Client: The target is the toxin HigB-1, with this sequence: MIKTFSDKSTKEFWDTGKSQRMPPANLRKASKKKLAMLNSATRLEDLRIPRGNRLEELHHDRRGQHSIAINDQFRVCFVWRDGDAYDVEITDYH

The starting design is a 94-residue minibinder: MNFLEEIGKLKDPKEAKRFLIRLGRAILKGEISEEEREKLIELLDKHFDKISDWVDLVLLQKIVAVLKARKDDPEAARVLEKQLKKVMDKVINQ

Predicted starting complex, target first:
């Protein structure tokens, strides 16, 4: 399950389905789907399908985080711990 | 009807929901062979976005998770099957 968010825009979007800046309006449907996948996953492996998620472990200043793609530009970043997702954030990752 | 043939012919949300419920029941009864599992995973991945627009995303995600469950970790498979049963009950009672 999603337990915490690292930014207010992602949390507001998850709670209400609305966004002012993040995610962009044209990505609301895709973003909601990816967050729903993250919230329902019980293992990190559950996120490998669909393959378009491009599940990856992040490095450097995001070490200890993972991400799944919303599209080629935007991703959902998160910390995975004990079957739950923490510090969830939609970010521009081009 | 063959599950492999039916995936490509789903035309509306009602057909998709009935298909996933039938598939979930067949999985839980042990009626899906190993060869079918591999092909179903591939086809569900290919059609994932379309099906997830029509039916409960969590149901689709759990079906794929159980299909991917490894025989050499039977405890993990039992947990995934229990989760699939819970999600199916929710979807059926909507």
């Amino acid at each position: 399950m999603i337990k915490t968010f690292s930014d207010k825009s992602t949390k507001e979007f998850w709670d209400t389905g609305k966004s002012q800046r993040m995610p962009p309006a044209n990505l609301r449907k895709a973003s909601k789907k990816k967050l729903a996948m993250l919230n329902s996953a019980t293992r990190l492996e559950d996120l490998r399908i669909p393959r378009g998620n491009r599940l990856e472990e992040l490095h450097h200043d995001r070490r200890g985080q993972h991400s799944i793609a919303i599209n080629d530009q935007f991703r959902v970043c998160f910390v995975w711990r004990d079957g739950d997702a923490y510090d969830v954030e939609i970010t521009d990752y081009h | 009807m063959n599950f492999l043939e039916e995936i490509g012919k789903l035309k509306d949300p009602k057909e998709a929901k009935r298909f996933l419920i039938r598939l979930g029941r067949a999985i839980l009864k042990g009626e899906i062979s190993e060869e079918e599992r591999e092909k179903l995973i591939e086809l569900l991945d290919k059609h994932f976005d379309k099906i997830s627009d029509w039916v409960d995303l969590v149901l689709l995600q759990k079906i794929v998770a159980v299909l991917k469950a490894r025989k050499d970790d039977p405890e993990a498979a039992r947990v995934l099957e229990k989760q699939l049963k819970k999600v199916m009950d929710k979807v059926i009672n909507q």

How does it sit on the target?

Consultant: All the structures and outcomes we discuss are computed, not measured. The binder docks mainly through helices 3 and 4. On helix 3, F48 rests against target M37, I49 and P50, while D45 pairs with target R51, and D53 with target K29 and K33. On helix 4, L57, V58 and V64 add nonpolar contacts, while Q61 and K62 make hydrogen bonds around target S40.

Client: What does F48D do?

Consultant: It replaces the ring lying against target M37, I49 and P50. Predicted affinity falls sharply, and the variant has no reliable placement. A short, charged side chain is probably a poor substitute on this hydrophobic patch, where it would have to shed water without a partner.

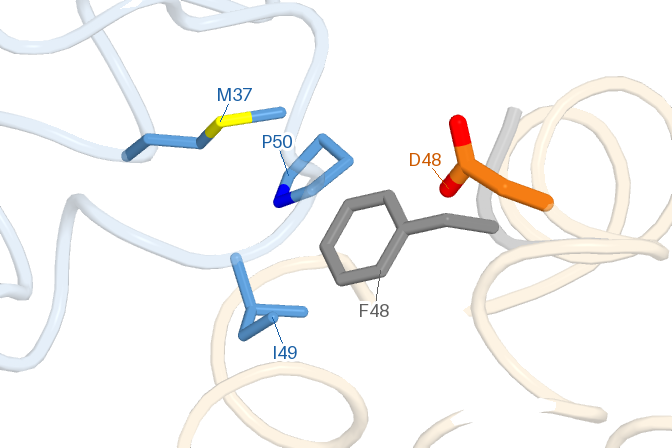
F48D overlaid on the earlier pose, with the old side chain in gray, the new one in orange, and target M37, I49 and P50 in blue. These views use one predicted model apiece and draw its polar contacts as dashes; the text counts only contacts that most of the models share.

Client: Binder S52 hydrogen-bonds to target K33. What about S52N?

Consultant: That is expected to hurt. The asparagine only grazes target M37, and target K33 loses its hydrogen bonds to both this position and the backbone of binder D49. Serine's smaller size may suit the spacing better.

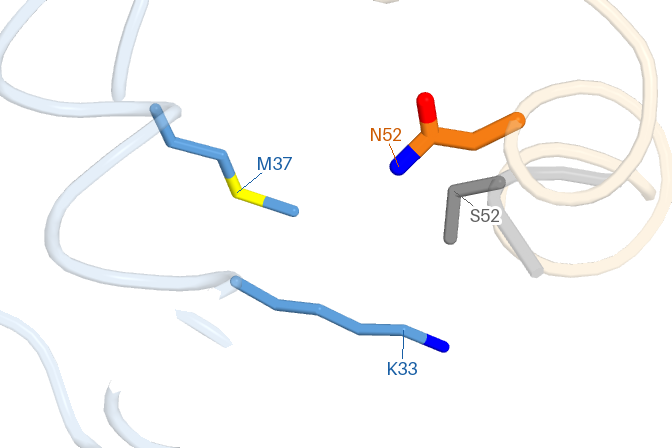
S52N beside target K33 and M37.

Client: And D45W?

Consultant: Binder D45 touches target I49 and holds target R51 through a salt bridge and a hydrogen bond to its backbone. The mutation is predicted to diminish binding greatly, leaving no dependable pose. Tryptophan cannot replace the charge pairing, and its bulk may interfere too. The starting design remains the current lead.

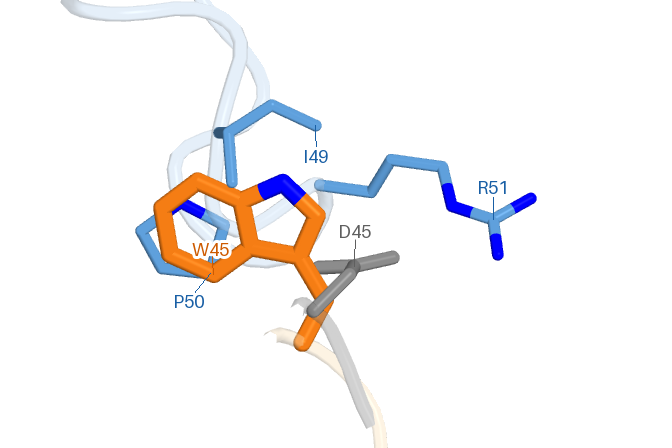
D45W superimposed on the earlier pose, near target I49, P50 and R51.

Client: How does D73N fare?

Consultant: Binder D73 sits in a loop with no lasting target contact. Predicted affinity rises substantially, and this variant becomes the current lead. The asparagine has no lasting contact either. Elsewhere, binder Q61 settles against target S40 and bonds to the backbone of target A41, binder K62 leans on target T42, and binder K68 leaves target I49. The effect may be indirect, and these shifts do not clearly explain its size.

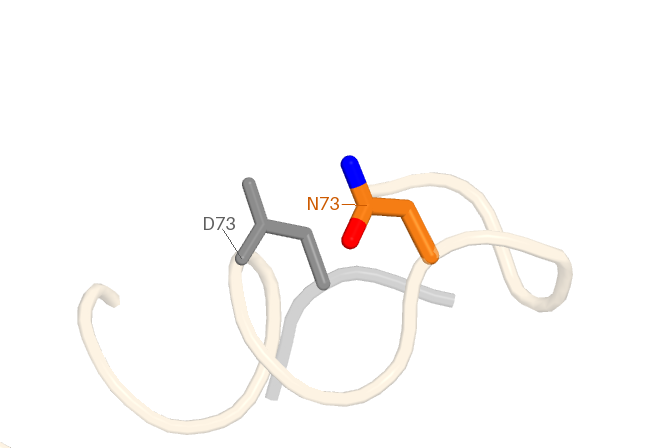
D73N, with no target residue near enough to show.

Client: With D73N carried forward, what does E42K do?

Consultant: Binder E42, on helix 3, only brushes target R51. Predicted affinity decreases. The lysine finds no steady partner, and binder D45 loses its salt bridge to target R51. A positive charge probably makes the surroundings less welcoming to that arginine.

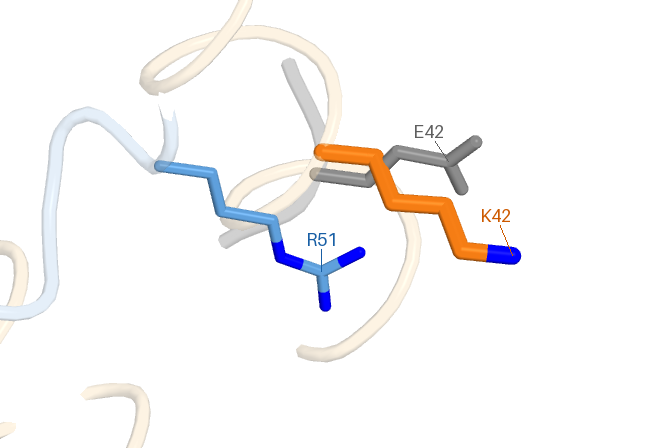
E42K near target R51.

Client: What about Q61H, K68A and Q83D together?

Consultant: In the current lead, Q61 hydrogen-bonds to target S40 and the backbone of target M37 and A41. Binder K68 pairs with target E45, and binder Q83 skims target T42. The combination is expected to hurt badly.

The histidine contacts target M37, S40 and D46, the alanine hardly reaches target I49, and the aspartate forms a salt bridge with target R43. Meanwhile, binder D45, S52 and L57 lose contact with target I49, K33 and M37, respectively. Those losses may outweigh the gains, but no single mutation can be blamed.

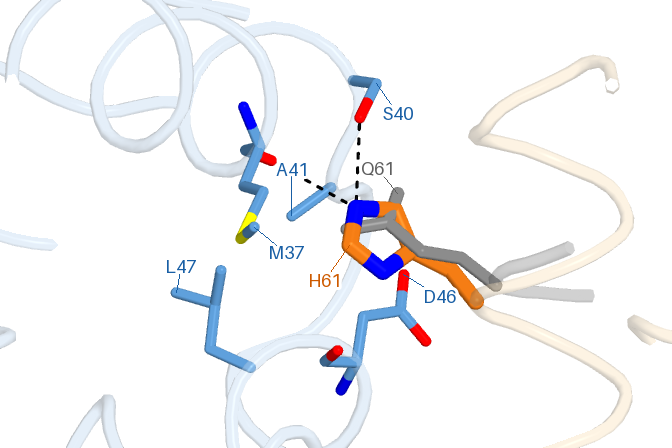
Q61H among target M37, S40, A41, D46 and L47.

Client: And Q61F alone, replacing that same hydrogen-bonding glutamine?

Consultant: Predicted affinity increases, so Q61F joins D73N in the current lead. The ring nestles against target M37, S40, A41, D46 and I49. Binder K62 and K68 lose their salt bridges to target D46 and E45, which suggests that filling this site is worth more than the polar contacts given up.

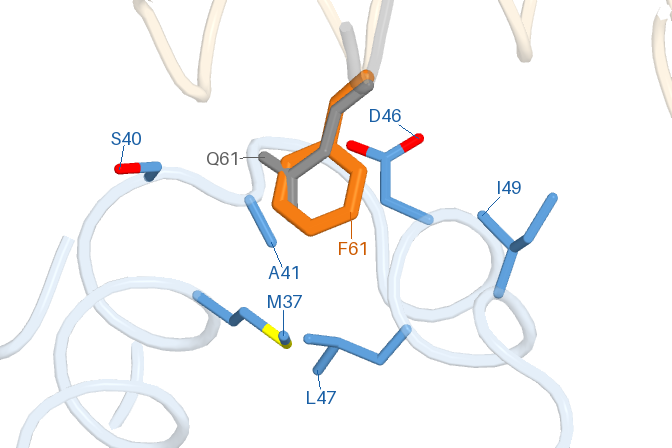
Q61F with target M37, S40, A41, D46, L47 and I49.

Client: One helical turn along, what happens with A65R?

Consultant: The alanine makes only glancing contact with target R43 and D46. Predicted affinity falls steeply, even though the arginine hydrogen-bonds to target T42, lies against target R43 and pairs with target D46. Those contacts do not explain the drop, although crowding or repulsion from target R43 could contribute.

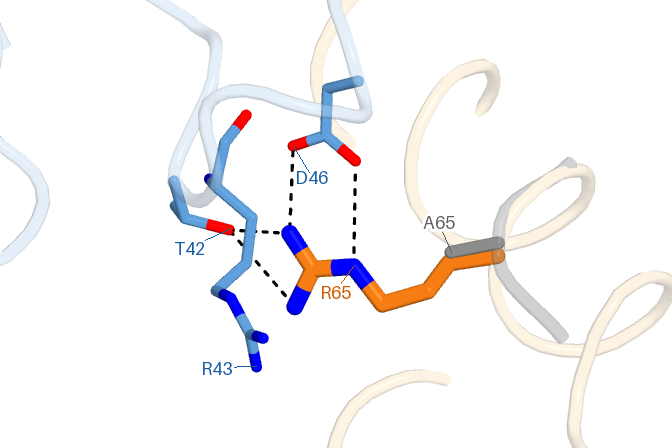
A65R beside target T42, R43 and D46.

Client: What about R70M?

Consultant: Binder R70 is on helix 4, without a steady target partner. Predicted affinity is essentially unchanged, and the mutation is not kept. Methionine does not engage the target either, and the contacts gained and lost elsewhere may cancel out.

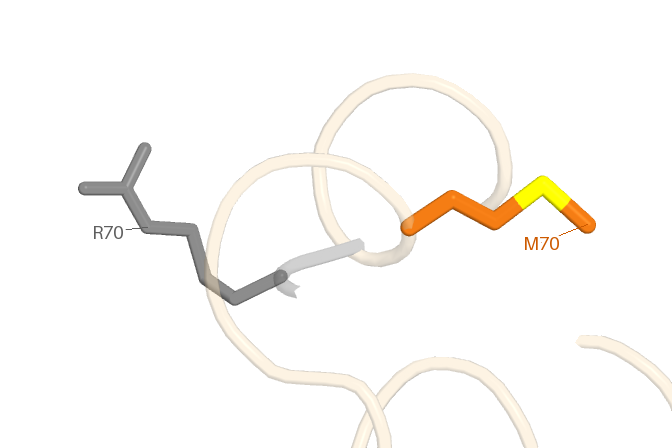
R70M, with the earlier binder overlaid on the new pose and no target residue close enough to draw.

Client: Suppose D45E, D49L and L57T come together?

Consultant: Binder D45 grips target R51 and touches target I49 and P50. The backbone of binder D49 bonds to target K33, and binder L57 covers target A36, M37 and S40. This variant is predicted to diminish binding markedly.

The pose shifts. Glutamate keeps the bonds to target R51 but loses the packing, leucine just grazes target K33, and threonine meets target K33 and M37. Binder F48 also loses target I49. Preserving the charge pair is apparently not enough, though the individual effects cannot be separated.

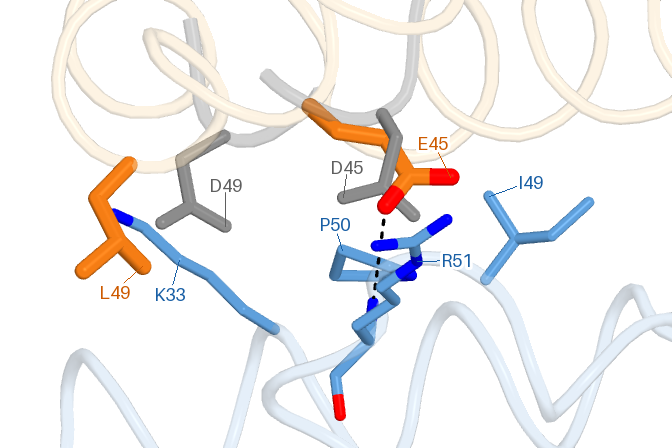
D45E and D49L with target K33, I49, P50 and R51.

Client: How about L28E, E35K and I63K?

Consultant: These lie on binder helices 2, 3 and 4, and none steadily touches the target. Predicted affinity decreases sharply. The new residues make no steady contact either, yet the binder docks differently. Putting charges in place of leucine and isoleucine may disturb the packing between its helices, but that is only an inference.

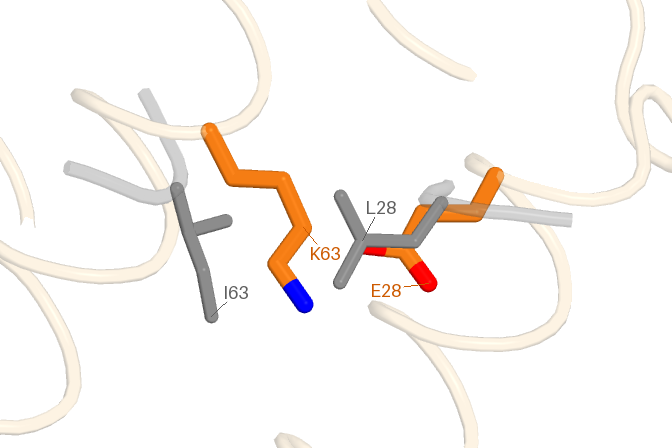
L28E and I63K, with the earlier binder superimposed on the new pose and no target residue in drawing range.

Client: What does A65W do to the alanine that skims target R43 and D46?

Consultant: It is expected to hurt. Tryptophan reaches target M37, S40, A41 and D46 and bonds to the target backbone, but the pose shifts, and binder D45 and F48 both lose target I49. The ring seems to compete for the surface that binder F61 occupies. Together with A65R, this suggests there is little room here.

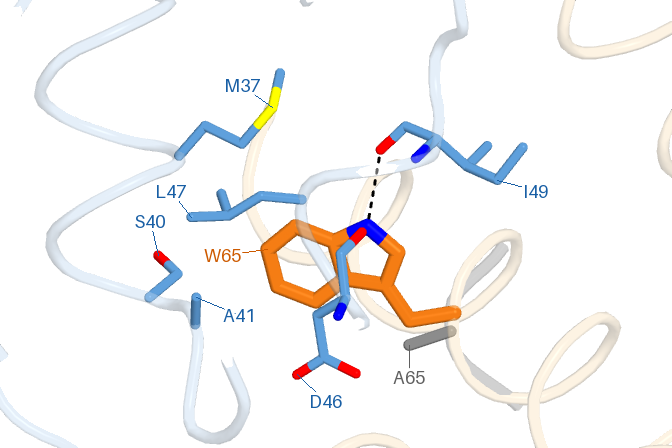
A65W near target M37, S40, A41, D46, L47 and I49, with the earlier binder aligned to the new pose.

Client: And F61L, K62T and V64W as a set?

Consultant: Binder F61 fills the site between target M37 and D46, binder K62 bonds to target T42, and binder V64 rests on target I49. Predicted affinity falls a long way. The binder adopts another pose, with leucine on target A36, tryptophan on target M37 and P50, and threonine lacking a steady partner. Redistributing bulk along helix 4 probably spoils the original fit.

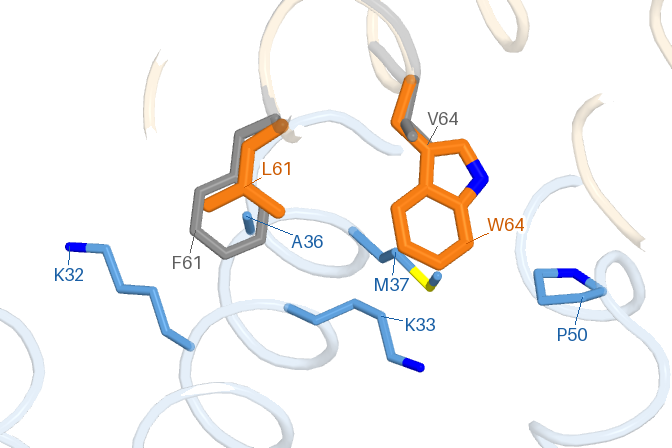
F61L and V64W near target K32, K33, A36, M37 and P50, with the earlier binder overlaid on the new pose.

Client: What about L4I, F48W and K68V?

Consultant: In the current lead, L4 on helix 1 and K68 have no steady target contact, while F48 covers target M37, I49 and P50. The set is predicted to boost binding, and all three mutations carry forward.

Tryptophan lies against target M37 and P50, valine lightly touches target R43 and I49, and isoleucine stays off the interface. Among other shifts, binder F61 gains target L47 and binder D53 pairs with target K29. A larger aromatic ring may suit the hydrophobic patch, but no variant isolates its contribution.

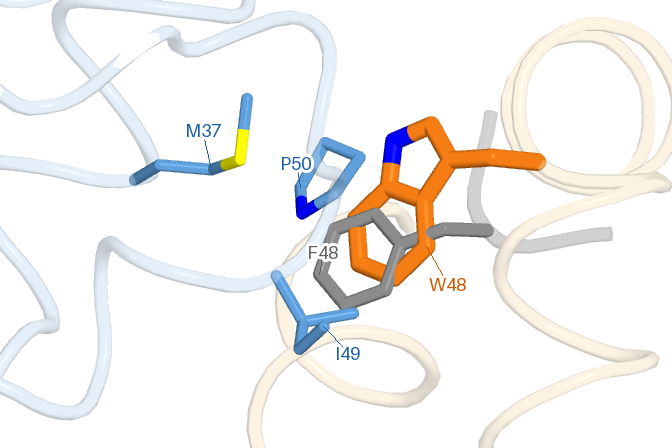
F48W beside target M37, I49 and P50.

Client: From there, what does F61L do by itself?

Consultant: The phenylalanine now contacts target M37, S40, A41, D46 and L47. Predicted affinity decreases. Leucine retains only target M37, while binder L57 and V58 lose target M37 and S40, respectively. Hydrophobicity alone appears insufficient, and the broad, flat ring probably fills the site better.

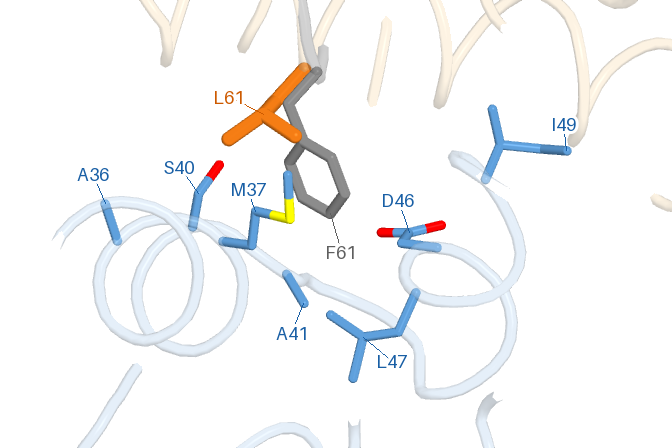
F61L among target A36, M37, S40, A41, D46, L47 and I49.

Client: And Q83A?

Consultant: Binder Q83, on helix 5, hydrogen-bonds to target T42 in the current lead. Predicted affinity holds about level, so the glutamine stays. Alanine makes no steady contact, suggesting that this bond adds little, perhaps because water can replace it.

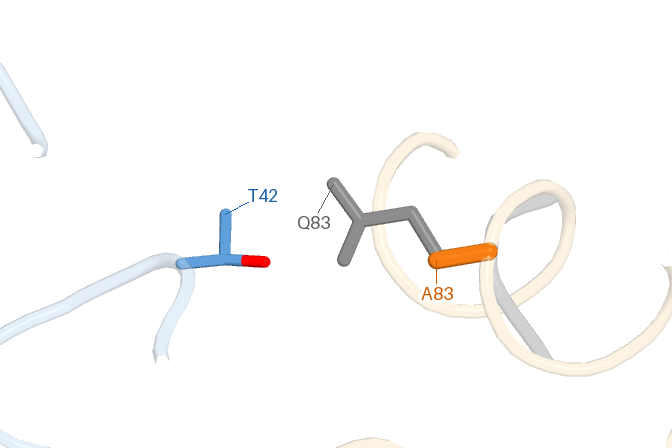
Q83A near target T42.

Client: Which design comes out best overall?

Consultant: The one carrying L4I, F48W, Q61F, K68V and D73N. Its predicted affinity is far above that of the start, and its interface is modelled with confidence. Its sequence is: MNFIEEIGKLKDPKEAKRFLIRLGRAILKGEISEEEREKLIELLDKHWDKISDWVDLVLLFKIVAVLVARKDNPEAARVLEKQLKKVMDKVINQ

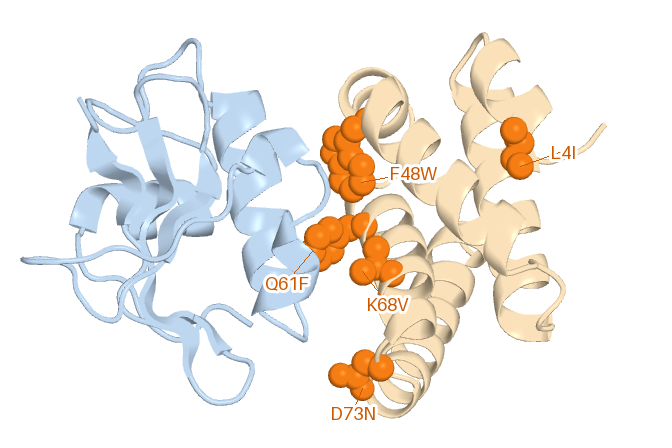
The whole final complex, with the target in pale blue, the binder in pale orange and the side chains that differ from the start as orange spheres.

Client: So what does HigB-1 want from a binder?

Consultant: The predictions favor aromatic anchors: phenylalanine at binder position 61, against target M37, S40, A41, D46 and L47, and tryptophan or phenylalanine at 48, over target M37 and P50. Nonpolar binder L57, V58 and V64 surround them.

At the rim, they favor aspartate at binder position 45 for target R51 and serine at 52 for target K33. The best design also keeps binder D53 paired with target K29 and K33, and binder K62 bonded to target S40 and T42. Binder position 65 does best small, and loop position 73 prefers asparagine to aspartate for reasons that remain unclear.

On the binder, the predictions argue against aspartate at 48, tryptophan at 45, a positive charge at 42, bulk at 65 and leucine at 61. More tentatively, they discourage putting charges at hydrophobic positions that may support the fold. New contacts are not expected to help when they displace the anchors already in place.